Student: The target is the putative Se/S carrier protein-like domain-containing protein from Bombilactobacillus mellifer.

Target sequence: MGNDFGLVVFDSTHAAIQTQTLFEQAQLKNRMLTTPGNLSAGCGLSIYFDLADLAQITRLLQQQQVTYRALYQVHKDGLHSQYQLIKNEVRG

Starting antibody Fv, numbered sequentially along each chain: VH: EVQLVESGGGLVQPGGSLRLSCAASGFTSSSYYAHWVRQAPGKGLEWVGALFTSDAIFYNSNLKSRFTISRDTSKNTVYLQMNSLRAEDTAVYYCARHTFTPLGIYSDYWGQGTLVTVSS VL: DIQMTQSPSSLSASVGDRVTITCRASESVSSYVSWYQQKPGKAPKLLIYNANKLQSGVPSRFSGSGSGTDFTLTISSLQPEDFATYYCKQDYSALGTFGQGTKVEIK

Co-folded model of the target and the binder:
């Protein structure tokens, strides 16, 4: 896990588990994490992804109609992380 | 066939420590989400905590300073480390596995429980 | 943490009675509520998942309803084997929580 990575944040535990299953089936690098405390928490779960896979991950979540709270780009600088919002998903 | 077996319960003095084990067998998935639930004598079920991954572990807010959940993947076993035990921690401790489908999450795989007694 | 408040805490009923147990969440949990039956000395047994879906092998006299914050377990015609304690649980949050339980006793 480098200094720059993607993070998808969820409102429900079910959506988080569903997403991890989809990422595993697509052989996408992923790790389920507790949602960082300085973000809106949702259900408490989020998933790390490789930024190189951003386009594929975005398309997969849209195609599978997975509801998520937000996508972030994260930059780690020692003990601090900087979060840049990539996309904010409103539930339909 | 999925089977969960708790072990490690017993008698311990207040202030002591104990590690419970939840050994799993019959899993068809490489990953599973485990949780611990306890029940004091004559009382209701109380959720203790859940392990989703080594980086996504959640605890009952009243217990998180004293209890730690971990997993040894080589042994297909989840642990509950309990420290600074108190009389009110006396309970039967169950482990359970989350089952998820496209339509829901629920716990239909439970162990038989292991009794922890905290008494001087 | 999401609190699950279960009502009543106990009830007395006769064989054949219709029994209704309610569970209220402190915030919306969508439909991610399950109901469990527990008899003394045994692990809990799943009855209903996703608010209203009957688990395999569970008699059809059990049913569930609700979404959001208000959930109900109904036993349409109580049988002798149904005298037990019943719990609701939410799994919307990763911090899952149980209701305090409802003991169903013989009248």
């Amino acid at each position: 896990m480098g200094n720059d990575f993607g993070l998808v944040v969820f409102d429900s535990t079910h959506a988080a588990i569903q997403t991890q299953t989809l990422f595993e089936q697509a052989q996408l690098k992923n790790r389920m994490l507790t949602t960082p405390g300085n973000l809106s928490a949702g259900c408490g779960l989020s998933i790390y992804f490789d930024l190189a896979d951003l386009a594929q991950i975005t398309r997969l979540l849209q195609q599978q109609q997975v509801t998520y709270r937000a996508l972030y780009q994260v930059h780690k600088d020692g003990l601090h992380s900087q979060y840049q919002l990539i996309k904010n998903e409103v539930r339909g | 066939e999925v089977q969960l077996v708790e072990s490690g319960g017993g008698l311990v003095q207040p202030g002591g420590s104990l590690r419970l084990s939840c050994a799993a067998s019959g899993f068809t998935s490489s990953s599973y989400y485990a949780h611990w639930v306890r029940q004091a004598p004559g009382k209701g079920l109380e959720w203790v905590g859940a392990l989703f991954t080594s980086d996504a572990i959640f605890y009952n807010s009243n217990l998180k300073s004293r209890f730690t959940i971990s997993r040894d993947t080589s042994k297909n076993t989840v642990y509950l480390q309990m420290n600074s035990l108190r009389a009110e921690d006396t309970a039967v401790y169950y482990c359970a596995r989350h089952t998820f489908t496209p339509l829901g999450i629920y716990s239909d795989y439970w162990g038989q429980g292991t009794l922890v007694t905290v008494s001087s | 943490d999401i609190q699950m408040t279960q009502s009543p805490s106990s009830l007395s009923a006769s064989v054949g009675d219709r029994v209704t147990i309610t569970c209220r969440a402190s915030e919306s949990v969508s439909s991610y509520v399950s109901w469990y039956q527990q008899k003394p000395g045994k692990a809990p047994k799943l009855l209903i998942y996703n608010a209203n879906k009957l688990q395999s092998g569970v008699p059809s006299r059990f049913s569930g309803s609700g979404s959001g914050t208000d959930f109900t377990l109904t036993i349409s015609s109580l049988q002798p084997e149904d005298f037990a304690t019943y719990y609701c649980k939410q799994d919307y949050s990763a911090l899952g929580t149980f209701g305090q339980g409802t003991k169903v006793e013989i009248k």

Tutor: All structures and outcomes here are computed predictions, with no binding measurements behind them.

Student: What do heavy-chain D55P and T101S do together?

Tutor: Computed binding goes down. Proline has neither a charge nor a backbone NH, and position 55 loses its salt bridge to target R31 and its backbone hydrogen bond with target T34. Heavy-chain T53 also lets go of target M32. Serine keeps the backbone bond to target H14, so proline is the likelier cause, though this mutant doesn't isolate it.

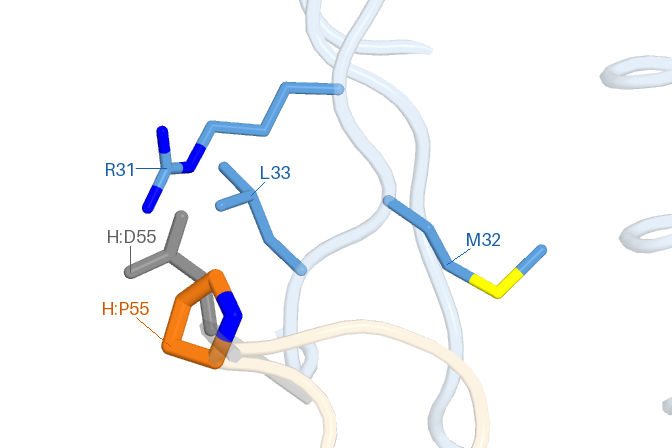
Heavy-chain D55P beside target R31, M32 and L33, with the old side chain gray, the new one orange and target residues blue. Throughout, dashed lines are the polar contacts of just the one model drawn; the text counts only contacts that most of the models share.

Student: And heavy-chain D55E?

Tutor: The calculation favors it. Glutamate keeps the salt bridge to target R31 and the contact with L33, stops packing against R31, and adds a backbone hydrogen bond to target T34. Its extra length may let the charges pair while the backbone settles against the target strand. This mutant becomes the baseline.

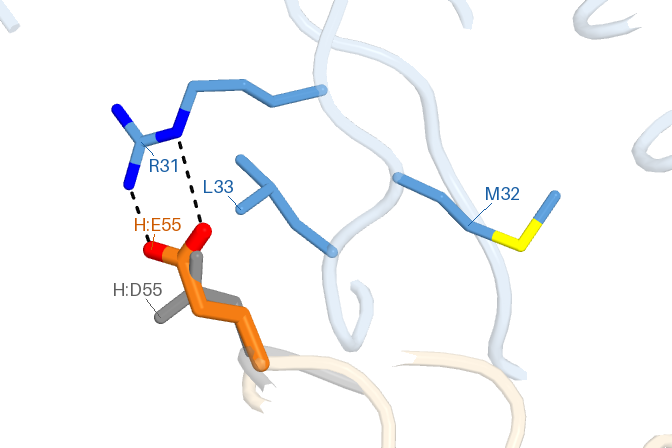
Heavy-chain D55E beside target R31, M32 and L33.

Student: What about heavy-chain F58W?

Tutor: Computed binding drops sharply. Phenylalanine lies against target T34, G44 and L45, whereas the tryptophan mutant cannot be placed reliably on the target. The larger ring probably doesn't fit.

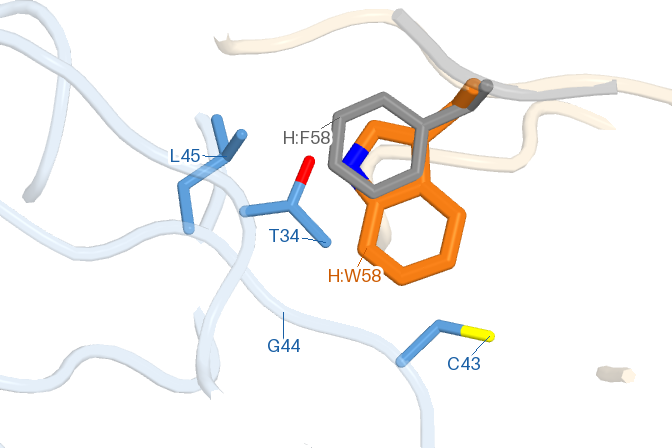
Heavy-chain F58W with target T34, C43, G44 and L45.

Student: How does heavy-chain L103E fare, in CDR-H3?

Tutor: It makes little difference, so the baseline stays. Either side chain only grazes target H14, leaving the new charge little to act on.

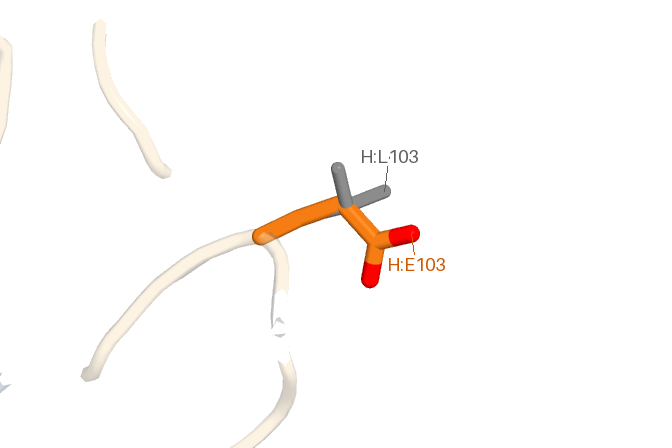
Heavy-chain L103E, with no target residue near enough to draw.

Student: What happens with heavy-chain T99P plus light-chain L95R?

Tutor: The pair is disfavored by the calculation. Position 99 has no lasting target contact either way, and arginine gives up leucine's faint touch on target C43. Elsewhere, hydrogen bonds vanish from heavy-chain Y33 to target Q20, heavy-chain T101 to target H14, and light-chain S93 to target T13. Proline may reshape CDR-H3, but the two effects aren't separated.

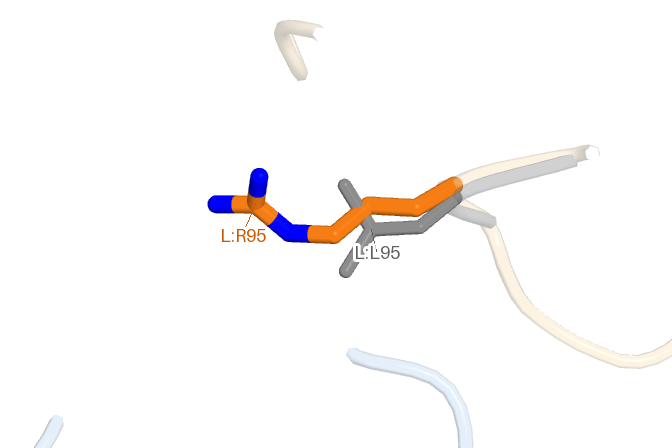
Light-chain L95R, with no target residue near enough to draw.

Student: And heavy-chain L103V?

Tutor: Computed binding holds about level, and the baseline keeps leucine. Valine also just brushes target H14, suggesting that this side chain matters little.

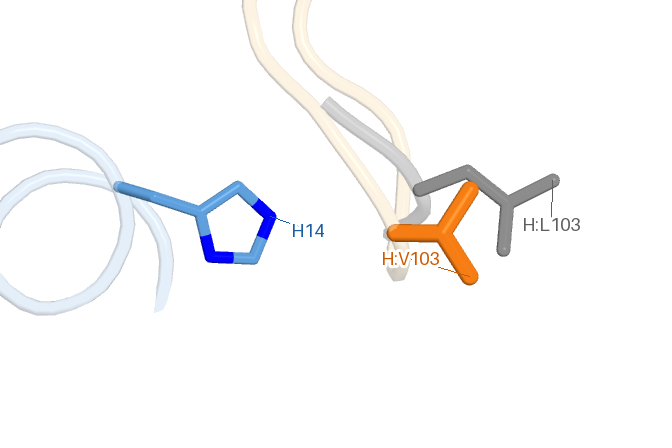
Heavy-chain L103V near target H14.

Student: Suppose heavy-chain F100Y comes with heavy-chain I105V.

Tutor: Then computed binding falls. Tyrosine retains phenylalanine's contacts with the target helix at H14, I17 and Q18, while the shorter valine keeps target H14 but no longer reaches T13. Reduced bulk at 105 may be the cost, though neither substitution appears alone.

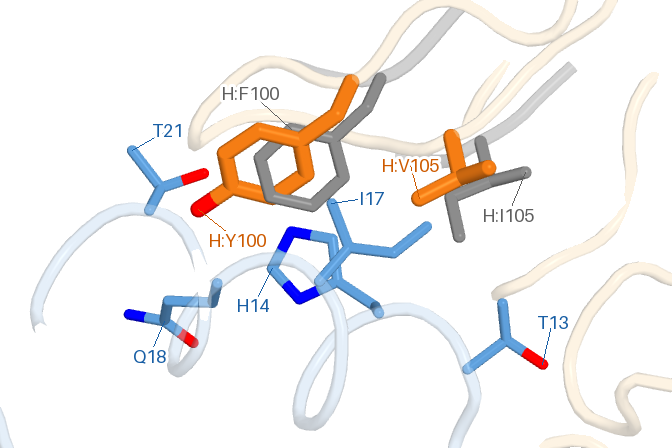
Heavy-chain F100Y and I105V with target T13, H14, I17, Q18 and T21.

Student: What does light-chain Y92F do in CDR-L3?

Tutor: The calculation has no real preference, so tyrosine stays. Removing the hydroxyl costs a hydrogen bond to the backbone of target D11, but packing against target D11 and S12 and backbone bonding to T13 survive. The hydroxyl seems dispensable.

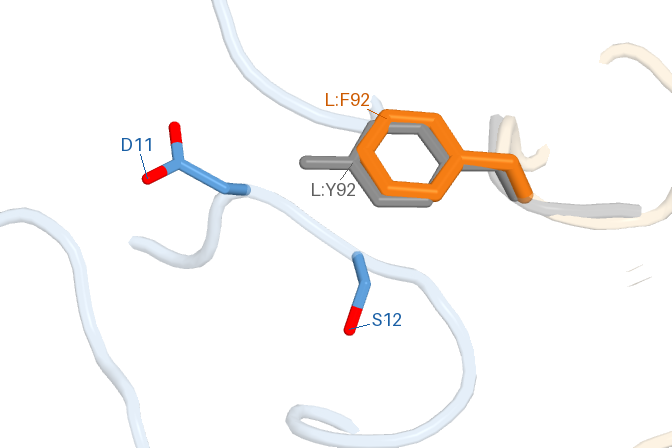
Light-chain Y92F beside target D11 and S12.

Student: How about heavy-chain F100L?

Tutor: That mutant is disfavored. Leucine still meets target H14 and I17 but loses Q18. An aromatic ring presumably covers more of this helix face.

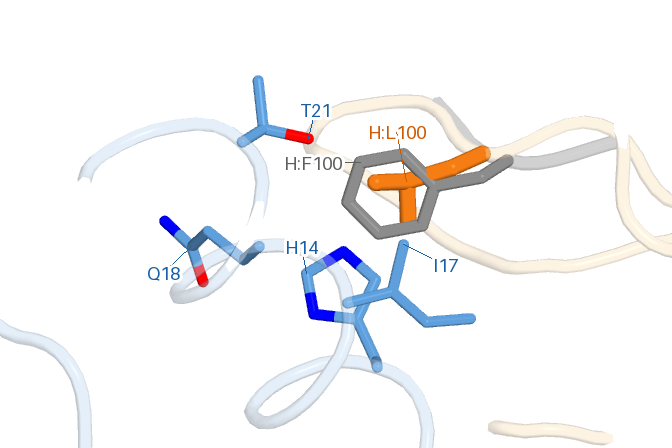
Heavy-chain F100L with target H14, I17, Q18 and T21.

Student: And heavy-chain P102K?

Tutor: Computed binding is essentially unchanged, and the substitution isn't kept. This position bonds to target H14 through its backbone, which lysine does too. Light-chain S93 loses its hydrogen bond to target T13 at no evident cost.

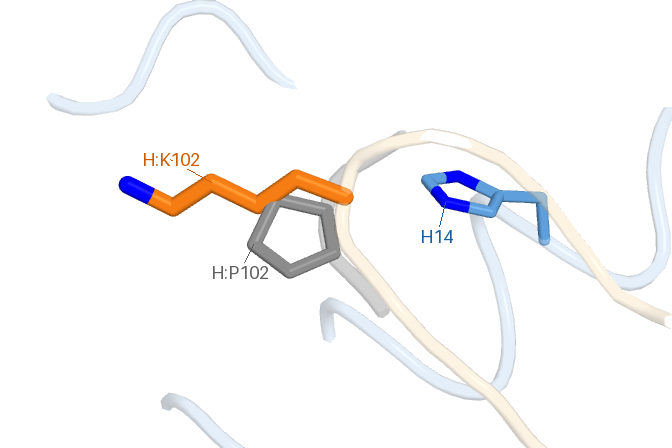
Heavy-chain P102K near target H14.

Student: What comes of heavy-chain Y33D with heavy-chain T53I?

Tutor: The calculation strongly disfavors them. In the baseline, Y33 rests on target I17 and hydrogen-bonds to target Q20, while T53 touches target M32 and bonds to its backbone. The mutant gives no trustworthy complex. Trading a ring for a charge beside a hydrophobic residue could hurt, as could losing threonine's hydroxyl.

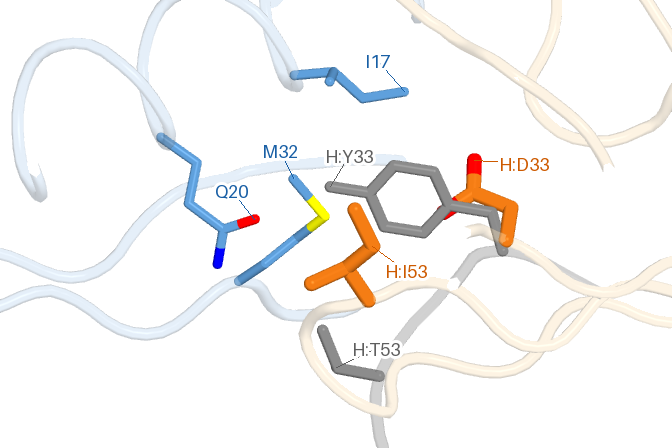
Heavy-chain Y33D and T53I overlaid on the baseline pose, with target I17, Q20 and M32.

Student: What about heavy-chain F52L?

Tutor: Computed binding goes down steeply. Phenylalanine spans target T13 and I17 on the helix and L45 on a strand, and with leucine the antibody's placement becomes uncertain. A smaller side chain probably cannot bridge that patch.

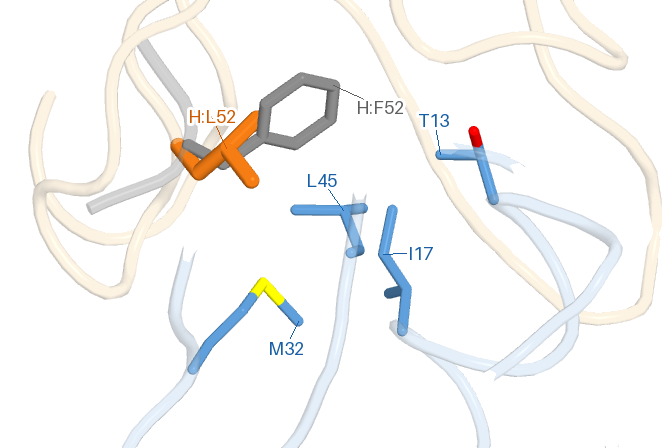
Heavy-chain F52L overlaid on the baseline pose, with target T13, I17, M32 and L45.

Student: And light-chain D91Y?

Tutor: It is heavily disfavored. Aspartate hardly meets target T13, whereas the tyrosine's backbone bonds to it. The heavy chain's contacts shift, however: F52 trades target T13 for M32, A56 loses target M32, T101 loses its bond to target H14, and F100 and P102 pick up target T21. The added bulk seems to push the interface out of register, so new contacts needn't mean a better fit.

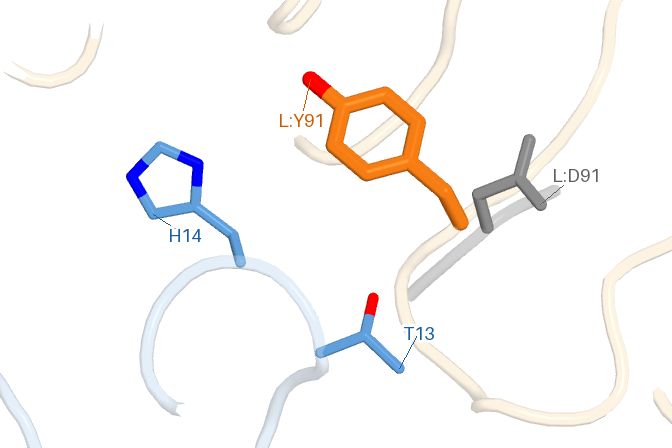
Light-chain D91Y beside target T13 and H14.

Student: How do heavy-chain E55D and P102Y do together?

Tutor: Computed binding declines. Aspartate keeps the salt bridge to target R31, and tyrosine keeps the backbone bond to target H14. Light-chain D91 gains a backbone bond to target T13, but heavy-chain F52 comes off target T13 and I17, and heavy-chain F100 off target H14. This fits the earlier preference for glutamate, although tyrosine may contribute.

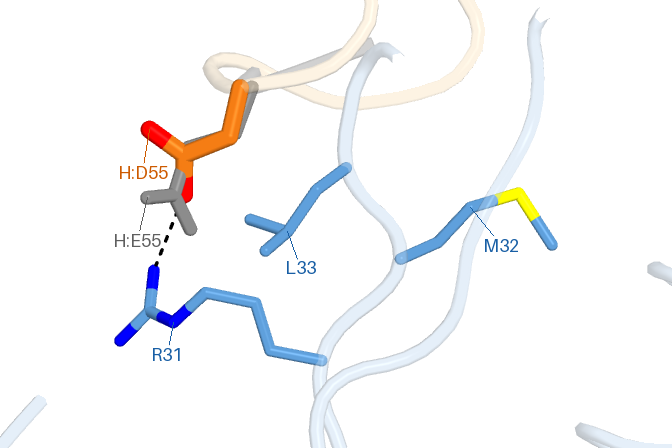
Heavy-chain E55D beside target R31, M32 and L33.

Student: What does heavy-chain A56R do?

Tutor: It is disfavored by a wide margin. Alanine tucks against target M32 and L33, and with arginine no dependable binding mode emerges. There is probably too little room, and nearby target R31 may repel the charge.

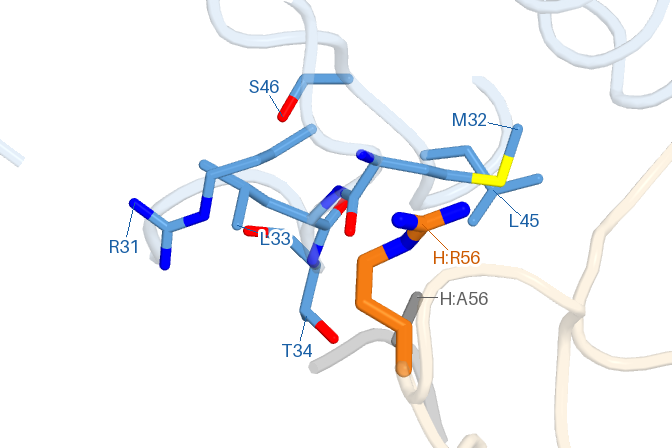
Heavy-chain A56R overlaid on the baseline pose, with target R31 through T34, L45 and S46.

Student: And light-chain Y92I with light-chain L95R?

Tutor: Computed binding goes up, and both substitutions join heavy-chain E55 in the baseline. Isoleucine keeps the contact with target S12 and the backbone bonds to T13 but leaves target D11. Arginine makes no persistent contact where leucine skimmed target C43. These contacts don't explain the gain, and neither substitution can take sole credit.

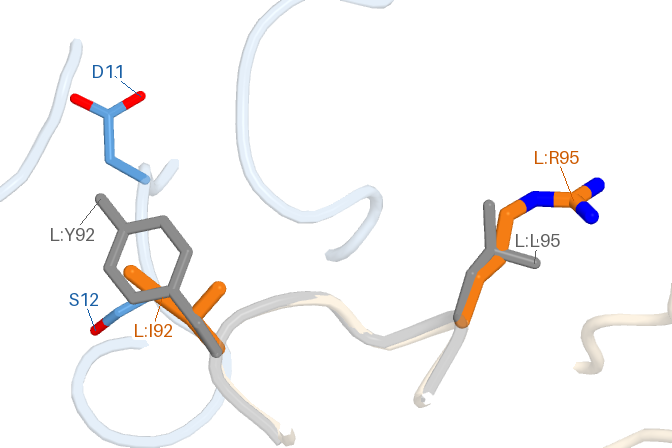
Light-chain Y92I and L95R with target D11 and S12.

Student: What about heavy-chain F52Y plus heavy-chain T99P?

Tutor: The calculation disfavors this mutant. Tyrosine holds target L45 but loses T13 and I17, while position 99 still has no stable contact. Heavy-chain T101 loses its bond to target H14 and heavy-chain I105 leaves target T13 and H14, though light-chain D91 gains a backbone bond to target T13. Both T99P mutants lose that T101 bond, hinting that proline distorts the loop.

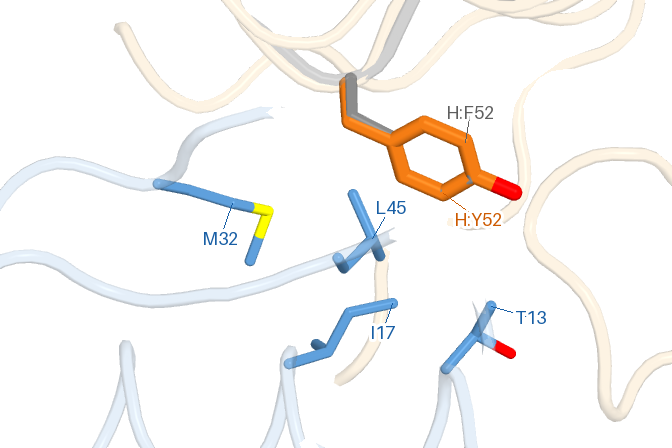
Heavy-chain F52Y with target T13, I17, M32 and L45.

Student: And heavy-chain F52Y with heavy-chain F100Y?

Tutor: Computed binding stays about the same, so the baseline stands. Both tyrosines preserve the phenylalanines' contacts, which points toward T99P and I105V as the liabilities in the earlier pairs. Yet heavy-chain I105 loses target T13 and H14 here without penalty, so a lost contact alone can't explain the I105V mutant.

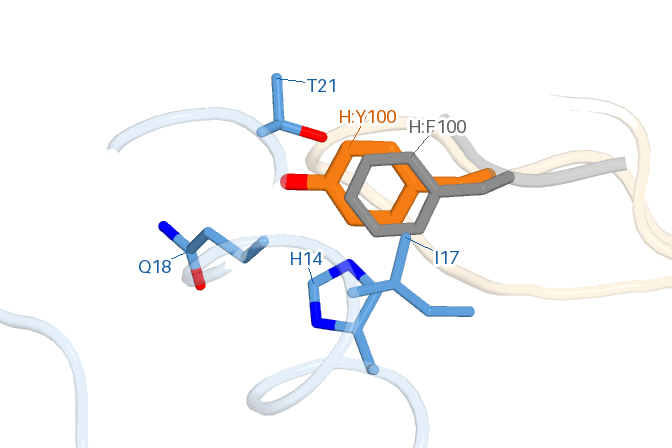
Heavy-chain F100Y with target H14, I17, Q18 and T21.

Student: Which design comes out best overall?

Tutor: The one carrying heavy-chain D55E with light-chain Y92I and L95R. The calculation favors it over the start and predicts its interface with confidence.

Final sequence: VH: EVQLVESGGGLVQPGGSLRLSCAASGFTSSSYYAHWVRQAPGKGLEWVGALFTSEAIFYNSNLKSRFTISRDTSKNTVYLQMNSLRAEDTAVYYCARHTFTPLGIYSDYWGQGTLVTVSS VL: DIQMTQSPSSLSASVGDRVTITCRASESVSSYVSWYQQKPGKAPKLLIYNANKLQSGVPSRFSGSGSGTDFTLTISSLQPEDFATYYCKQDISARGTFGQGTKVEIK

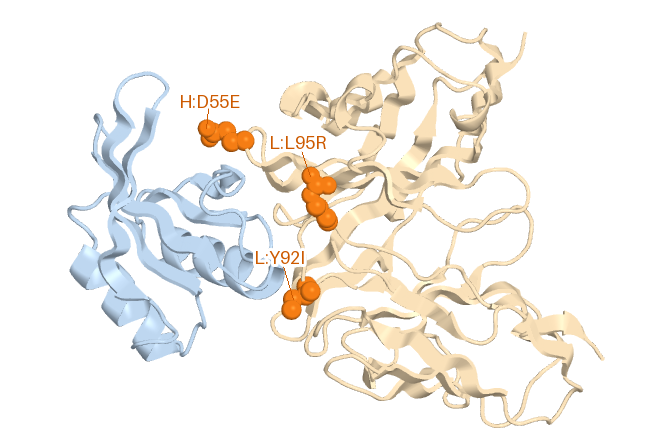
The whole final complex, with the target pale blue, the binder pale orange and side chains that differ from the start as orange spheres.

Student: So what does this target want from a binder?

Tutor: Along the target strand from R31 to T34, the predictions favor heavy-chain glutamate at 55, pairing through both charge and backbone, with small alanine at 56 and phenylalanine at 58. Against the target helix they favor aromatic rings at heavy-chain 52 and 100, where a pair of tyrosines is tolerated. Heavy-chain Y33, T53 and I105 look worth keeping, though that evidence comes only from double mutants.

Light-chain 92 and heavy-chain 101 and 102 hold target T13 and H14 through backbone bonds that survive side-chain changes, and heavy-chain 103 is permissive. Light-chain I92 and R95 are favored as a pair.

The predictions argue most strongly against extra bulk at heavy-chain 56 and 58 or light-chain 91, leucine at heavy-chain 52, and heavy-chain Y33D with T53I. They also disfavor leucine at heavy-chain 100 and the mutants with proline at heavy-chain 55 or 99.